# Mutating a nanobody against an outer membrane lipoprotein-sorting protein

The target is the outer membrane lipoprotein-sorting protein from Burkholderiales.

Target sequence: MGASAQDTPAPDLNLKVQRQSTTIGRDGVQRESRYTDRVYRRSGMVWTERDFPAALGASDTHGHEARQQGEHAGHAHSSTVGSPVWVQQAADGKIEVRMVWRQQRKVLAIDEAHYGNVGYGGSWNVAYWLVDPGSLARMEKAGPVSGGVQRYRLRQGESSITVDWDVAAQYARQIESRGPHGLTVSRMTAVSVPAPKVLPWKAIEGYEQGDYSDLLD

Starting nanobody, numbered sequentially along the chain: QVQLVESGGGLVQAGGSLRLSCAASGFTVSDYNMRWYRQAPGKEREWVAAIYKKRGRTYYADSVKGRFTISRDNAKNTVYLQMNSLKPEDTAVYYCNVKEFKKGLKRYDYWGQGTQVTVSA

Structure prediction before any mutation:
């Protein structure tokens, strides 16, 4: 178990996180999904936002990516995939999820009913550590720590998961999952990047507040 | 002063129905998003349903979808939770909630006293 994670405060992180999956459907067609986020971790908070490529997105989008041109497909106005999501944990353990609607200069409180609509999976641990550290206790260590990384593995039948855990910085540097027969392969890779010159949660201090219903026209 | 008063709880057999009421004062329910939460003994309070000020749209936790209906009566300034097909796992104290946004990205929650719902096998 990550006892050292609880005994040692988690360091600040500035990450570029790429997620990629390949699925072979029943029709034999291979489909790829690829997207990148910027993730900023600080004490008691994590900020995640989609890192959009300058050209056409090469990733399979899980809802709707709008270009900054204000594009509106009939249903896309309520789609928030890729917008910044700011998750904070209070000292009492309560979770505040906010989405930043930059076009309207609003910060929207997100109820539990709408976590999925803004891309928050519902797990503080997964958002904050990029893996639930408690899940590592159910996995086997695969070799010694090398380059500051402890590898963990779990096989369940023909499925497998490998996690590369950064011991000092306390986050998952890489997660690879393989489904039965290799029909689904997923990979998450996190690399450190320089801190932003302007902290994004400071840049929104003048924004108006609202809630998810502001997106429901 | 904001006040929320829940009522309508009670003991009911599994498969039964109850209708909870939340009478509000100090504000107009149609101007705010209104919510029901519940808390079972020894568990964290969990969200159950919401009715939004915009168009009265409603949302439900997966565990109650298709069984519970939230509604409001603006003339009575009251929010309802109709609970059908009740199960023992629905046993909890049910709370009405409204949230007020404050300056500086702060939020204040108002809660009623709660009303007990007990579903026997």
């Amino acid at each position: 178990m990550g006892a050292s994670a609880q005994d040692t405060p988690a360091p600040d992180l500035n990450l570029k996180v790429q997620r990629q999956s390949t699925t072979i459907g029943r029709d034999g067609v291979q489909r790829e999904s690829r997207y990148t986020d910027r993730v900023y971790r600080r004490s008691g908070m994590v900020w995640t936002e989609r890192d959009f490529p300058a050209a056409l997105g090469a990733s399979d989008t899980h809802g709707h990516e709008a270009r900054q041109q204000g594009e509106h497909a009939g249903h896309a106005h309520s789609s928030t995939v890729g917008s910044p999501v700011w998750v904070q944990q209070a000292a009492d353990g309560k979770i505040e999820v906010r989405m930043v609607w930059r076009q309207q200069r609003k910060v929207l409180a997100i109820d539990e009913a709408h976590y999925g609509n803004v891309g928050y999976g519902g797990s503080w641990n997964v958002a904050y550590w990029l893996v639930d550290p408690g899940s590592l206790a159910r996995m086997e260590k695969a070799g010694p720590v090398s380059g500051g990384v402890q590898r963990y593995r779990l096989r369940q039948g023909e499925s497998s998961i490998t996690v590369d855990w950064d011991v000092a910085a306390q986050y998952a540097r890489q997660i690879e999952s393989r489904g039965p027969h290799g029909l689904t392969v997923s990979r998450m890779t996190a690399v450190s990047v320089p801190a932003p010159k302007v902290l994004p949660w400071k840049a929104i201090e003048g924004y108006e507040q609202g809630d998810y219903s502001d997106l429901l026209d | 002063q904001v006040q929320l008063v829940e009522s309508g709880g009670g003991l009911v057999q599994a498969g039964g129905s109850l209708r909870l009421s939340c009478a509000a004062s100090g504000f107009t329910v149609s101007d705010y998003n209104m919510r029901w939460y519940r808390q079972a003994p020894g568990k964290e309070r969990e969200w159950v349903a919401a009715i939004y000020k915009k168009r009265g749209r409603t949302y439900y936790a997966d565990s109650v979808k298709g069984r519970f209906t939230i509604s409001r009566d603006n003339a009575k300034n009251t929010v309802y939770l109709q609970m059908n097909s009740l199960k023992p796992e629905d046993t909890a104290v049910y709370y009405c909630n409204v949230k007020e946004f404050k300056k500086g990205l702060k939020r204040y929650d108002y809660w009623g006293q709660g009303t007990q719902v007990t579903v026997s096998a």

Nothing here has been measured; the structures and the effects on binding are all computed predictions.

## R35K, Y52A and L105I

This set of mutations is predicted to fall far short of the starting design, which stays. In that design, binder Arg35 forms a salt bridge with target Asp111, binder Tyr52 hydrogen-bonds to target Asp111 and His114, and binder Leu105 rests against target Trp86, Val107 and Gln209. The variant cannot be placed reliably, so any of the three changes could be responsible.

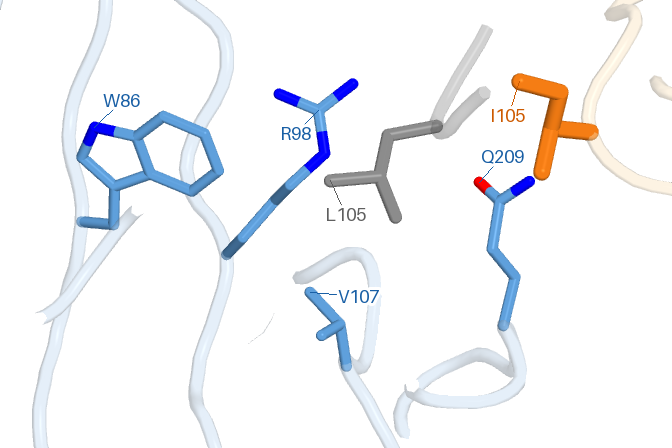
L105I laid onto the earlier pose, with the old side chain gray, the new one orange, and target Trp86, Arg98, Val107 and Gln209 blue. Throughout, dashed lines are the polar contacts of just the one model drawn; the text follows the consensus of the predictions, so the two can differ.

## N33S, K53A and F101Y

This variant behaves in the model as a much improved binder and becomes the best design so far. In CDR1, Ser33 keeps the asparagine's hydrogen bond to target Asp211, while binder position 53 has no lasting contact before or after. In CDR3, Tyr101 lies against target Gln209, where phenylalanine touched Ala109, Gly210 and Asp211.

Binder Arg35 gains a second salt bridge, to target Asp211, although binder Lys54 loses its bridge to target Asp217. The smaller serine may give the arginine room, but no single mutation can take the credit.

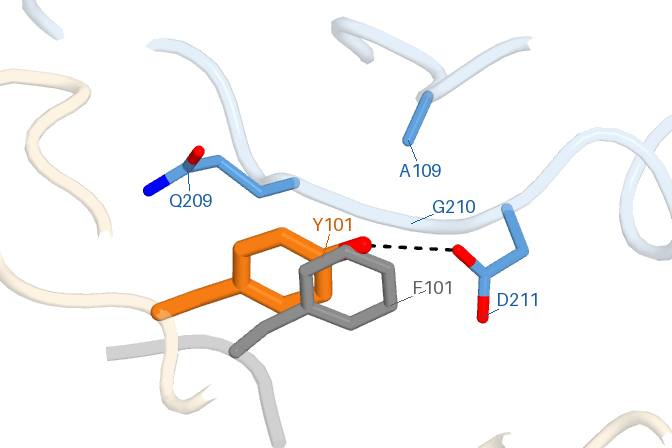
F101Y beside target Ala109, Gln209, Gly210 and Asp211.

## Y108K

Put simply, Y108K is expected to leave the nanobody sticking about as tightly as before. Neither tyrosine nor lysine at this CDR3 position keeps in touch with the target, which probably explains why such different chemistry is tolerated. The mutation is not carried forward.

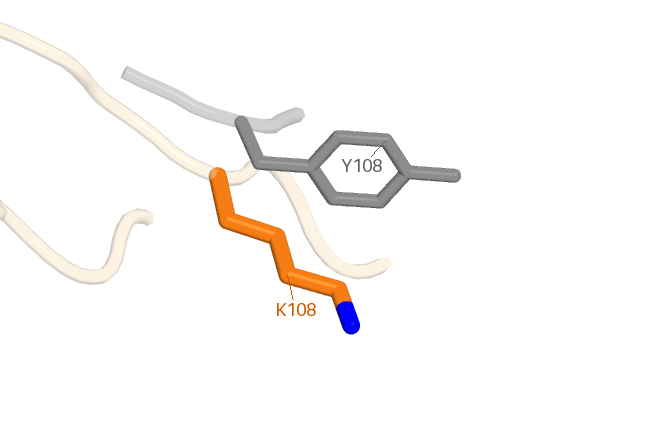
Y108K, with no target residue near enough to draw.

## Y52M and Y59E

The predicted consequence of this pair is greatly weakened binding, and it is dropped. Both CDR2 tyrosines lean on target His114, with Tyr52 also hydrogen-bonding to that histidine and to Asp111, and Tyr59 reaching target Leu216. No dependable pose emerges for the variant. Methionine lacks both ring and hydroxyl, and glutamate brings negative charge toward an acidic surface; either could be costly.

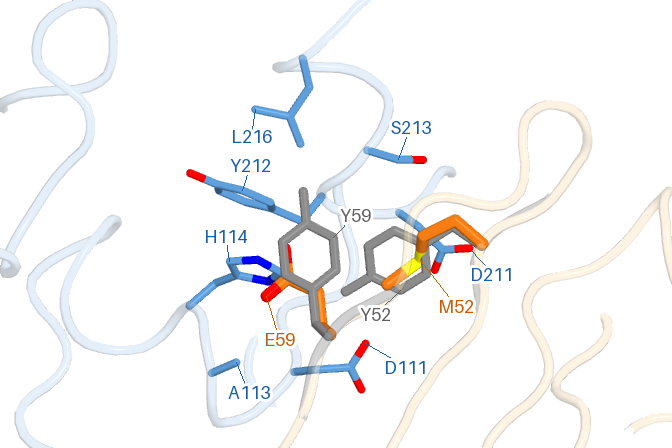
Y52M and Y59E laid onto the earlier pose, near target Asp111, His114, Ser213 and Leu216.

## R35E and K102N

What these mutations produce is far weaker computed binding, and neither is kept. Binder Arg35 bridges target Asp111 and Asp211, so a glutamate there would presumably be repelled by both. Binder Lys102 bonds to target Gln209 through its backbone, which asparagine could in principle still do. That makes the charge reversal the likelier cause, though there is no trustworthy pose to check.

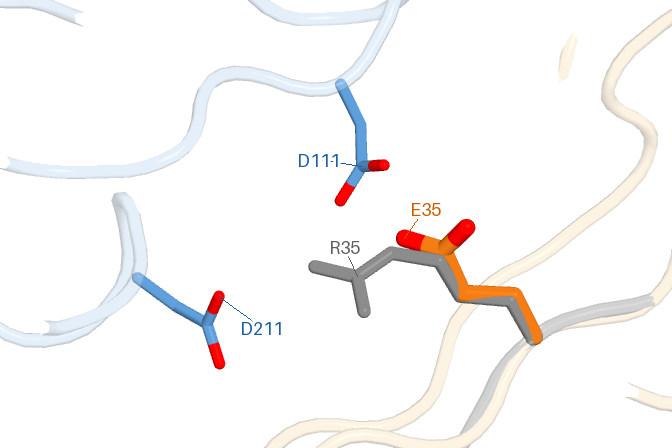
R35E laid onto the earlier pose, with target Asp111 and Asp211.

## R35M, Y101W and R107H

Against the best design so far, this set is predicted to underperform badly, and it is discarded. Methionine cannot form binder Arg35's two salt bridges, histidine is a poor substitute in binder Arg107's bridge to target Glu96, and tryptophan adds bulk beside target Gln209. The variant has no convincing position on the target, and these possible costs cannot be separated.

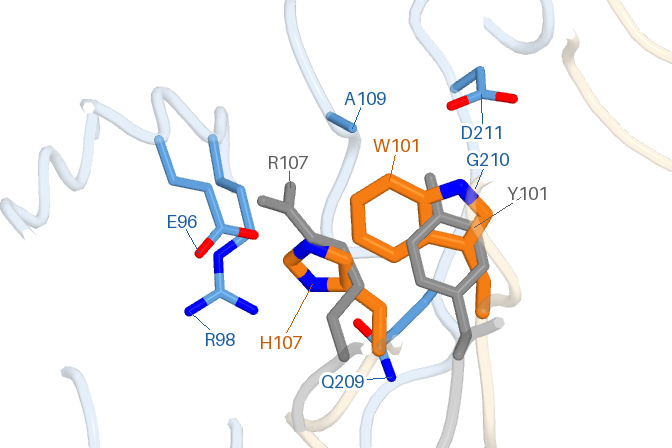
Y101W and R107H laid onto the earlier pose, near target Glu96, Arg98, Gln209 and Gly210.

## R107Q

Variant R107Q is modelled as an improved binder and is carried forward. It gives up the salt bridge to target Glu96, and the glutamine only grazes target Arg98, Ala109 and Gln209. Binder Asp109 also ends up near the like charge of Glu96. These contacts do not explain the gain, but they show that a modelled salt bridge can be dispensable.

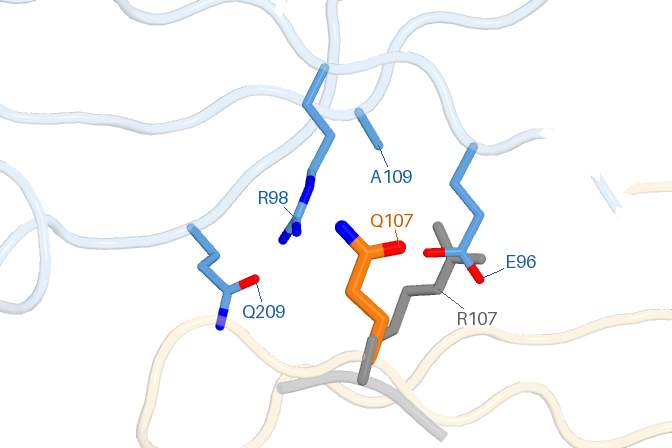
R107Q among target Glu96, Arg98, Ala109 and Gln209.

## L105I

L105I is predicted to make the nanobody stick much less tightly, so leucine stays. Binder Leu105 nestles among target Trp86, Val107, Ile204, Glu205 and Gln209, with its backbone bonded to target Arg98. Isoleucine merely brushes Gln209, and neighbouring CDR3 residues lose their hydrogen bonds to target Gln209 and Gly210. Isoleucine is just as hydrophobic but branches closer to the backbone, so shape seems to be the problem.

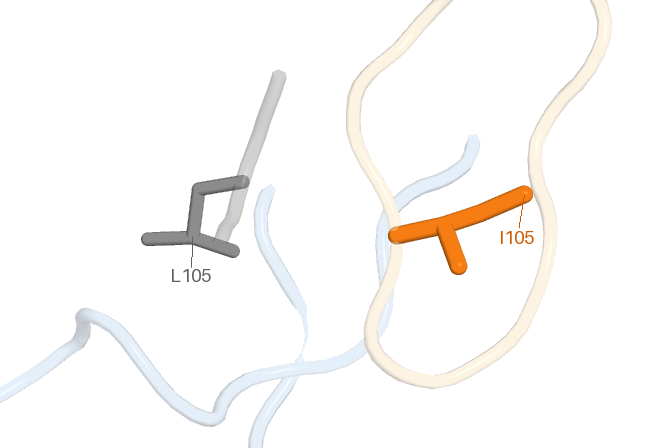
L105I, with the old binder laid onto the new pose and no target residue near enough to draw.

## R55K and L105I

The computed consequence here is weakened binding, and the pair is not adopted. In CDR2, Lys55 preserves the arginine's salt bridge to target Asp217. Binder Ile105 reaches target Trp86 and Ile204 this time, but lacks leucine's other contacts, including the backbone bond to target Arg98. A poorer fit is again the plausible cost, and the partial packing may be why the loss is smaller than with L105I alone.

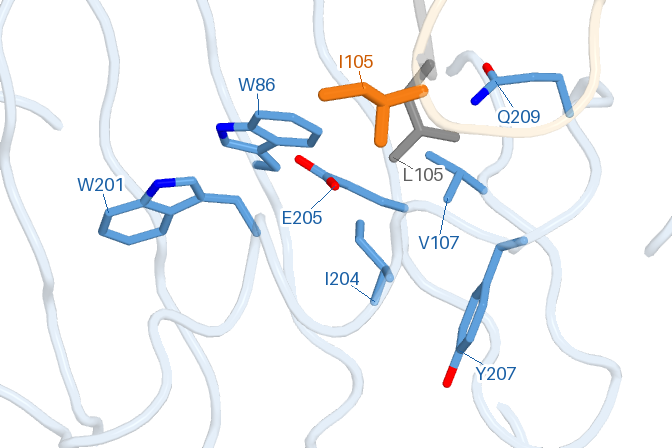
L105I with target Trp86, Val107, Ile204, Glu205 and Gln209.

## Y59S and Y101F

Together these mutations produce tighter predicted binding, and both join the best design so far. Binder Ser59 only skims target Ala113 and His114, where tyrosine sat against His114 and Leu216. Binder Phe101, the original residue, stays on target Gln209 and Gly210 without the tyrosine's hydrogen bond to the Gly210 backbone.

Nearby, binder Arg57 gains a hydrogen bond to the backbone of target Leu216, while binder Tyr52 loses its bond to target His114. CDR2 may be settling more favorably, but the contacts do not clearly account for the improvement.

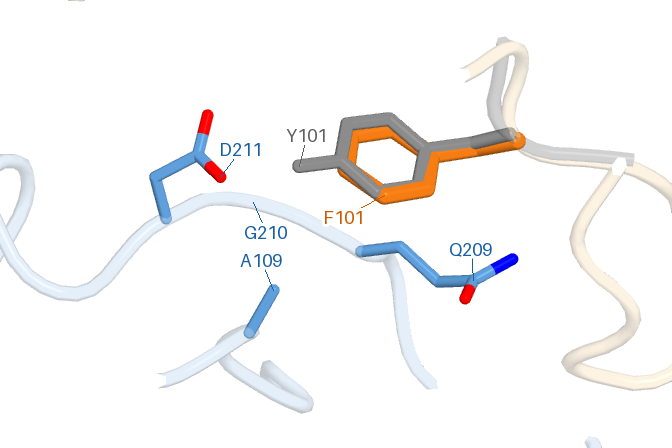
Y101F beside target Ala109, Gln209, Gly210 and Asp211.

## S33G, Y52R and L105F

This set trails the best design so far by a wide predicted margin and is left behind. Glycine removes the side chain that bonds to target Asp211, arginine replaces a ring lying on target His114, Asp211 and Ser213, and phenylalanine puts a larger, stiffer group by target Trp86. With no reliable pose, each remains only a suspect.

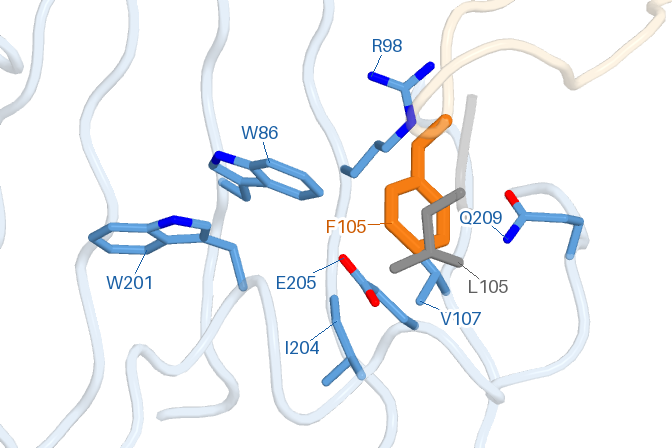
L105F with target Trp86, Arg98, Val107, Ile204 and Gln209.

## R35Y

Variant R35Y behaves in the prediction as a severely compromised binder, so arginine is retained. This single change leaves the nanobody without a well-defined pose. Tyrosine is neutral and cannot replace the salt bridges to target Asp111 and Asp211, and its ring may also fit poorly. Here the loss can be assigned to binder position 35 alone.

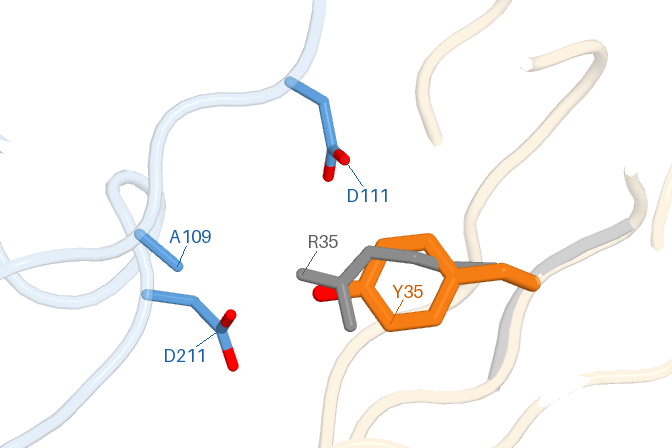
R35Y laid onto the earlier pose, near target Ala109, Asp111 and Asp211.

## S33G, Y52F and L105Y

In short, these mutations are expected to loosen the nanobody's hold greatly, and none is kept. Binder positions 33 and 52 lose the hydroxyls available to target Asp211 and Asp111, while binder position 105 brings a bulky, polar-tipped ring to a largely hydrophobic patch. The variant's placement is uncertain, so this reasoning rests on the old contacts.

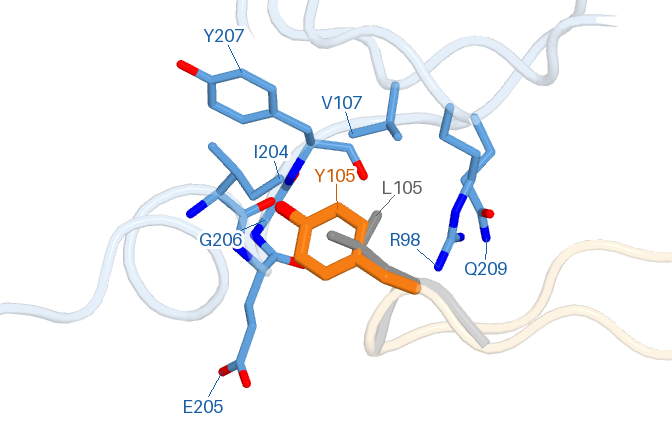
L105Y laid onto the earlier pose, near target Arg98, Val107, Ile204, Glu205 and Gln209.

## Y52N

The consequence of Y52N is much weaker modelled binding, and tyrosine stays. The tyrosine bonds to target Asp111 and covers His114, Asp211 and Ser213, whereas asparagine bonds to target Ser213 and Asp217. Other contacts shift too, with binder Arg35 no longer lying against target Asp111 and binder Trp47 losing its hydrogen bond to it. New hydrogen bonds apparently cannot make up for the tyrosine's reach and broad surface.

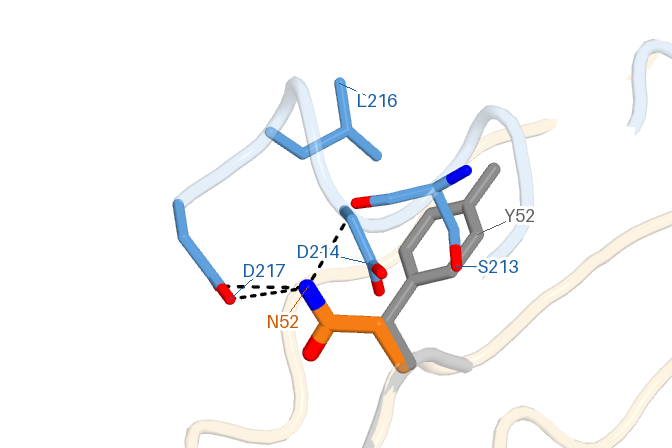
Y52N, with the old binder laid onto the new pose, near target Ser213, Asp214, Leu216 and Asp217.

## R35H, R57K and F101V

These changes yield far weaker predicted binding and are set aside. Histidine, shorter and mostly neutral, is unlikely to span the two target aspartates as binder Arg35 does. Binder Lys57 keeps a charge for target Asp217 but may miss the Leu216 backbone, and valine offers less surface to target Gln209 and Gly210. No credible pose is available to confirm any of this.

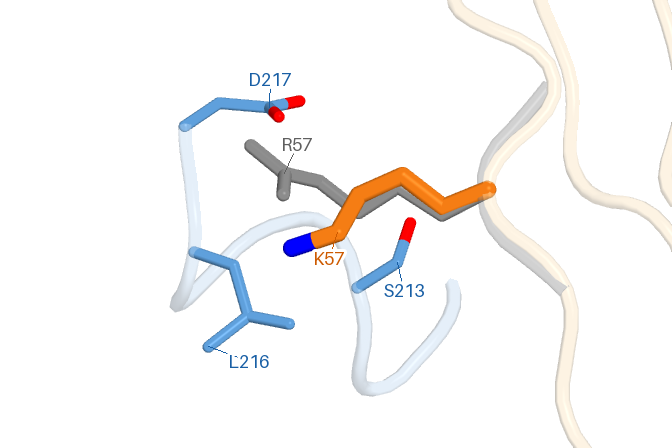
R57K laid onto the earlier pose, with target Ser213, Leu216 and Asp217.

## R57G, S59G and F101P

Compared with the best design so far, this set is computed to bind far worse, and it goes no further. Glycine removes binder Arg57's grip on target Leu216 and Asp217, while binder Ser59 has little contact to lose. Two glycines may also loosen CDR2, and proline may distort CDR3 beside target Gln209, although the variant is too poorly placed to tell.

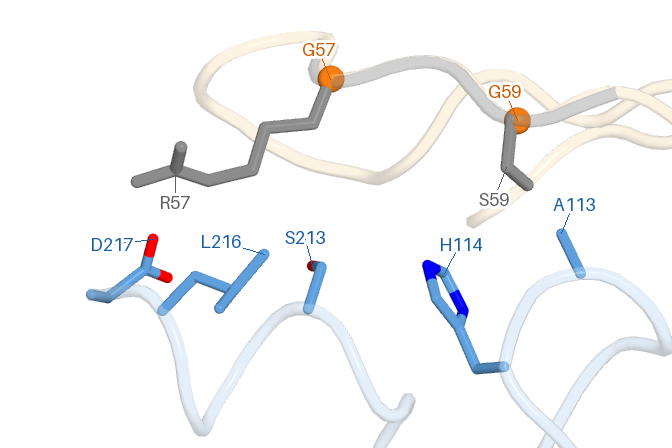
R57G and S59G laid onto the earlier pose, near target Ala113, His114, Leu216 and Asp217.

## R55K

Variant R55K behaves in the model much like the best design so far and is not taken up. Lysine keeps the salt bridge to target Asp217 and also lies against that residue, so either positive side chain seems to serve. This supports reading the earlier loss with R55K and L105I as the isoleucine's doing.

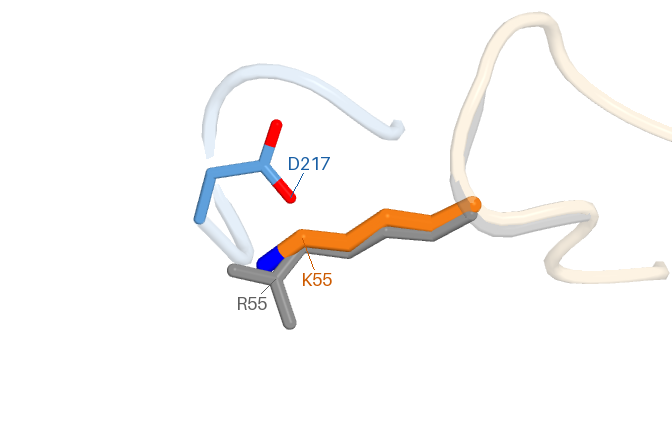
R55K beside target Asp217.

## R55K, K102T and Q107R

Put simply, this combination is predicted to make the nanobody stick far less tightly, and it is rejected. There is no dependable pose to inspect. R55K alone is tolerated, which points toward CDR3. Threonine's branching could disturb binder residue 102's backbone bond to target Gln209, while Q107R undoes an earlier gain and puts a positive charge where glutamine now rests on target Arg98.

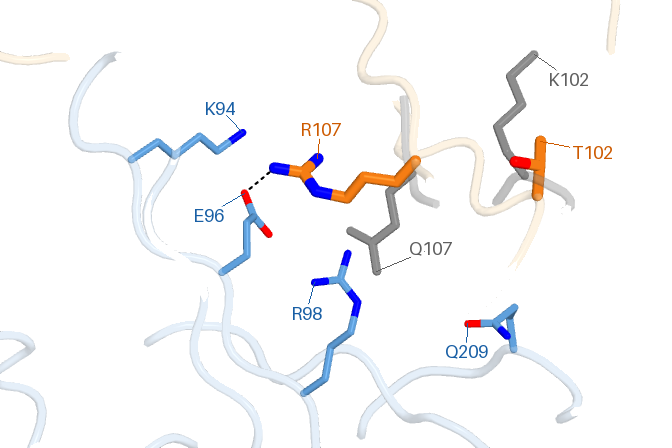
Q107R and K102T with target Lys94, Glu96, Arg98 and Gln209.

## The design carrying N33S, K53A, Y59S and R107Q

The best design overall is the one reached with Y59S and Y101F. With binder position 101 back to phenylalanine, it differs from the start by N33S, K53A, Y59S and R107Q. It is predicted to bind far better than the starting nanobody, and its interface is modelled with confidence.

Final sequence: QVQLVESGGGLVQAGGSLRLSCAASGFTVSDYSMRWYRQAPGKEREWVAAIYAKRGRTSYADSVKGRFTISRDNAKNTVYLQMNSLKPEDTAVYYCNVKEFKKGLKQYDYWGQGTQVTVSA

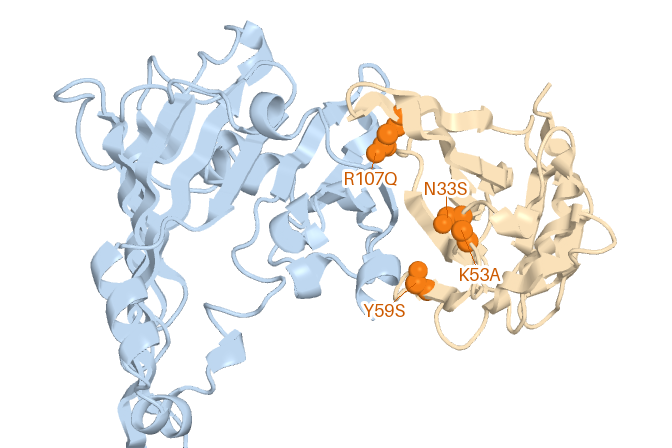
The whole final complex, with the target pale blue, the binder pale orange, and side chains that differ from the start as orange spheres.

## What this target wants from a binder

The predictions favor positive charge and hydrogen-bond donors facing the target's aspartates. Binder Arg35 bridges Asp111 and Asp211, supported by Ser33, Trp47 and the ring and hydroxyl of Tyr52. Binder Arg55 and Arg57 meet target Asp217, and lysine does about as well at 55.

In CDR3, they favor leucine at 105 for the patch around target Trp86, Val107 and Ile204, phenylalanine or tyrosine at 101, and a backbone able to bond to target Arg98 and Gln209. Glutamine is preferred to arginine at binder position 107, while position 108 accepts either tyrosine or lysine.

The changes to avoid are replacements of binder Arg35, Tyr52 and Leu105. Every variant altering one of them has weaker predicted binding, and at each position a single mutation is enough, even one as modest as leucine to isoleucine.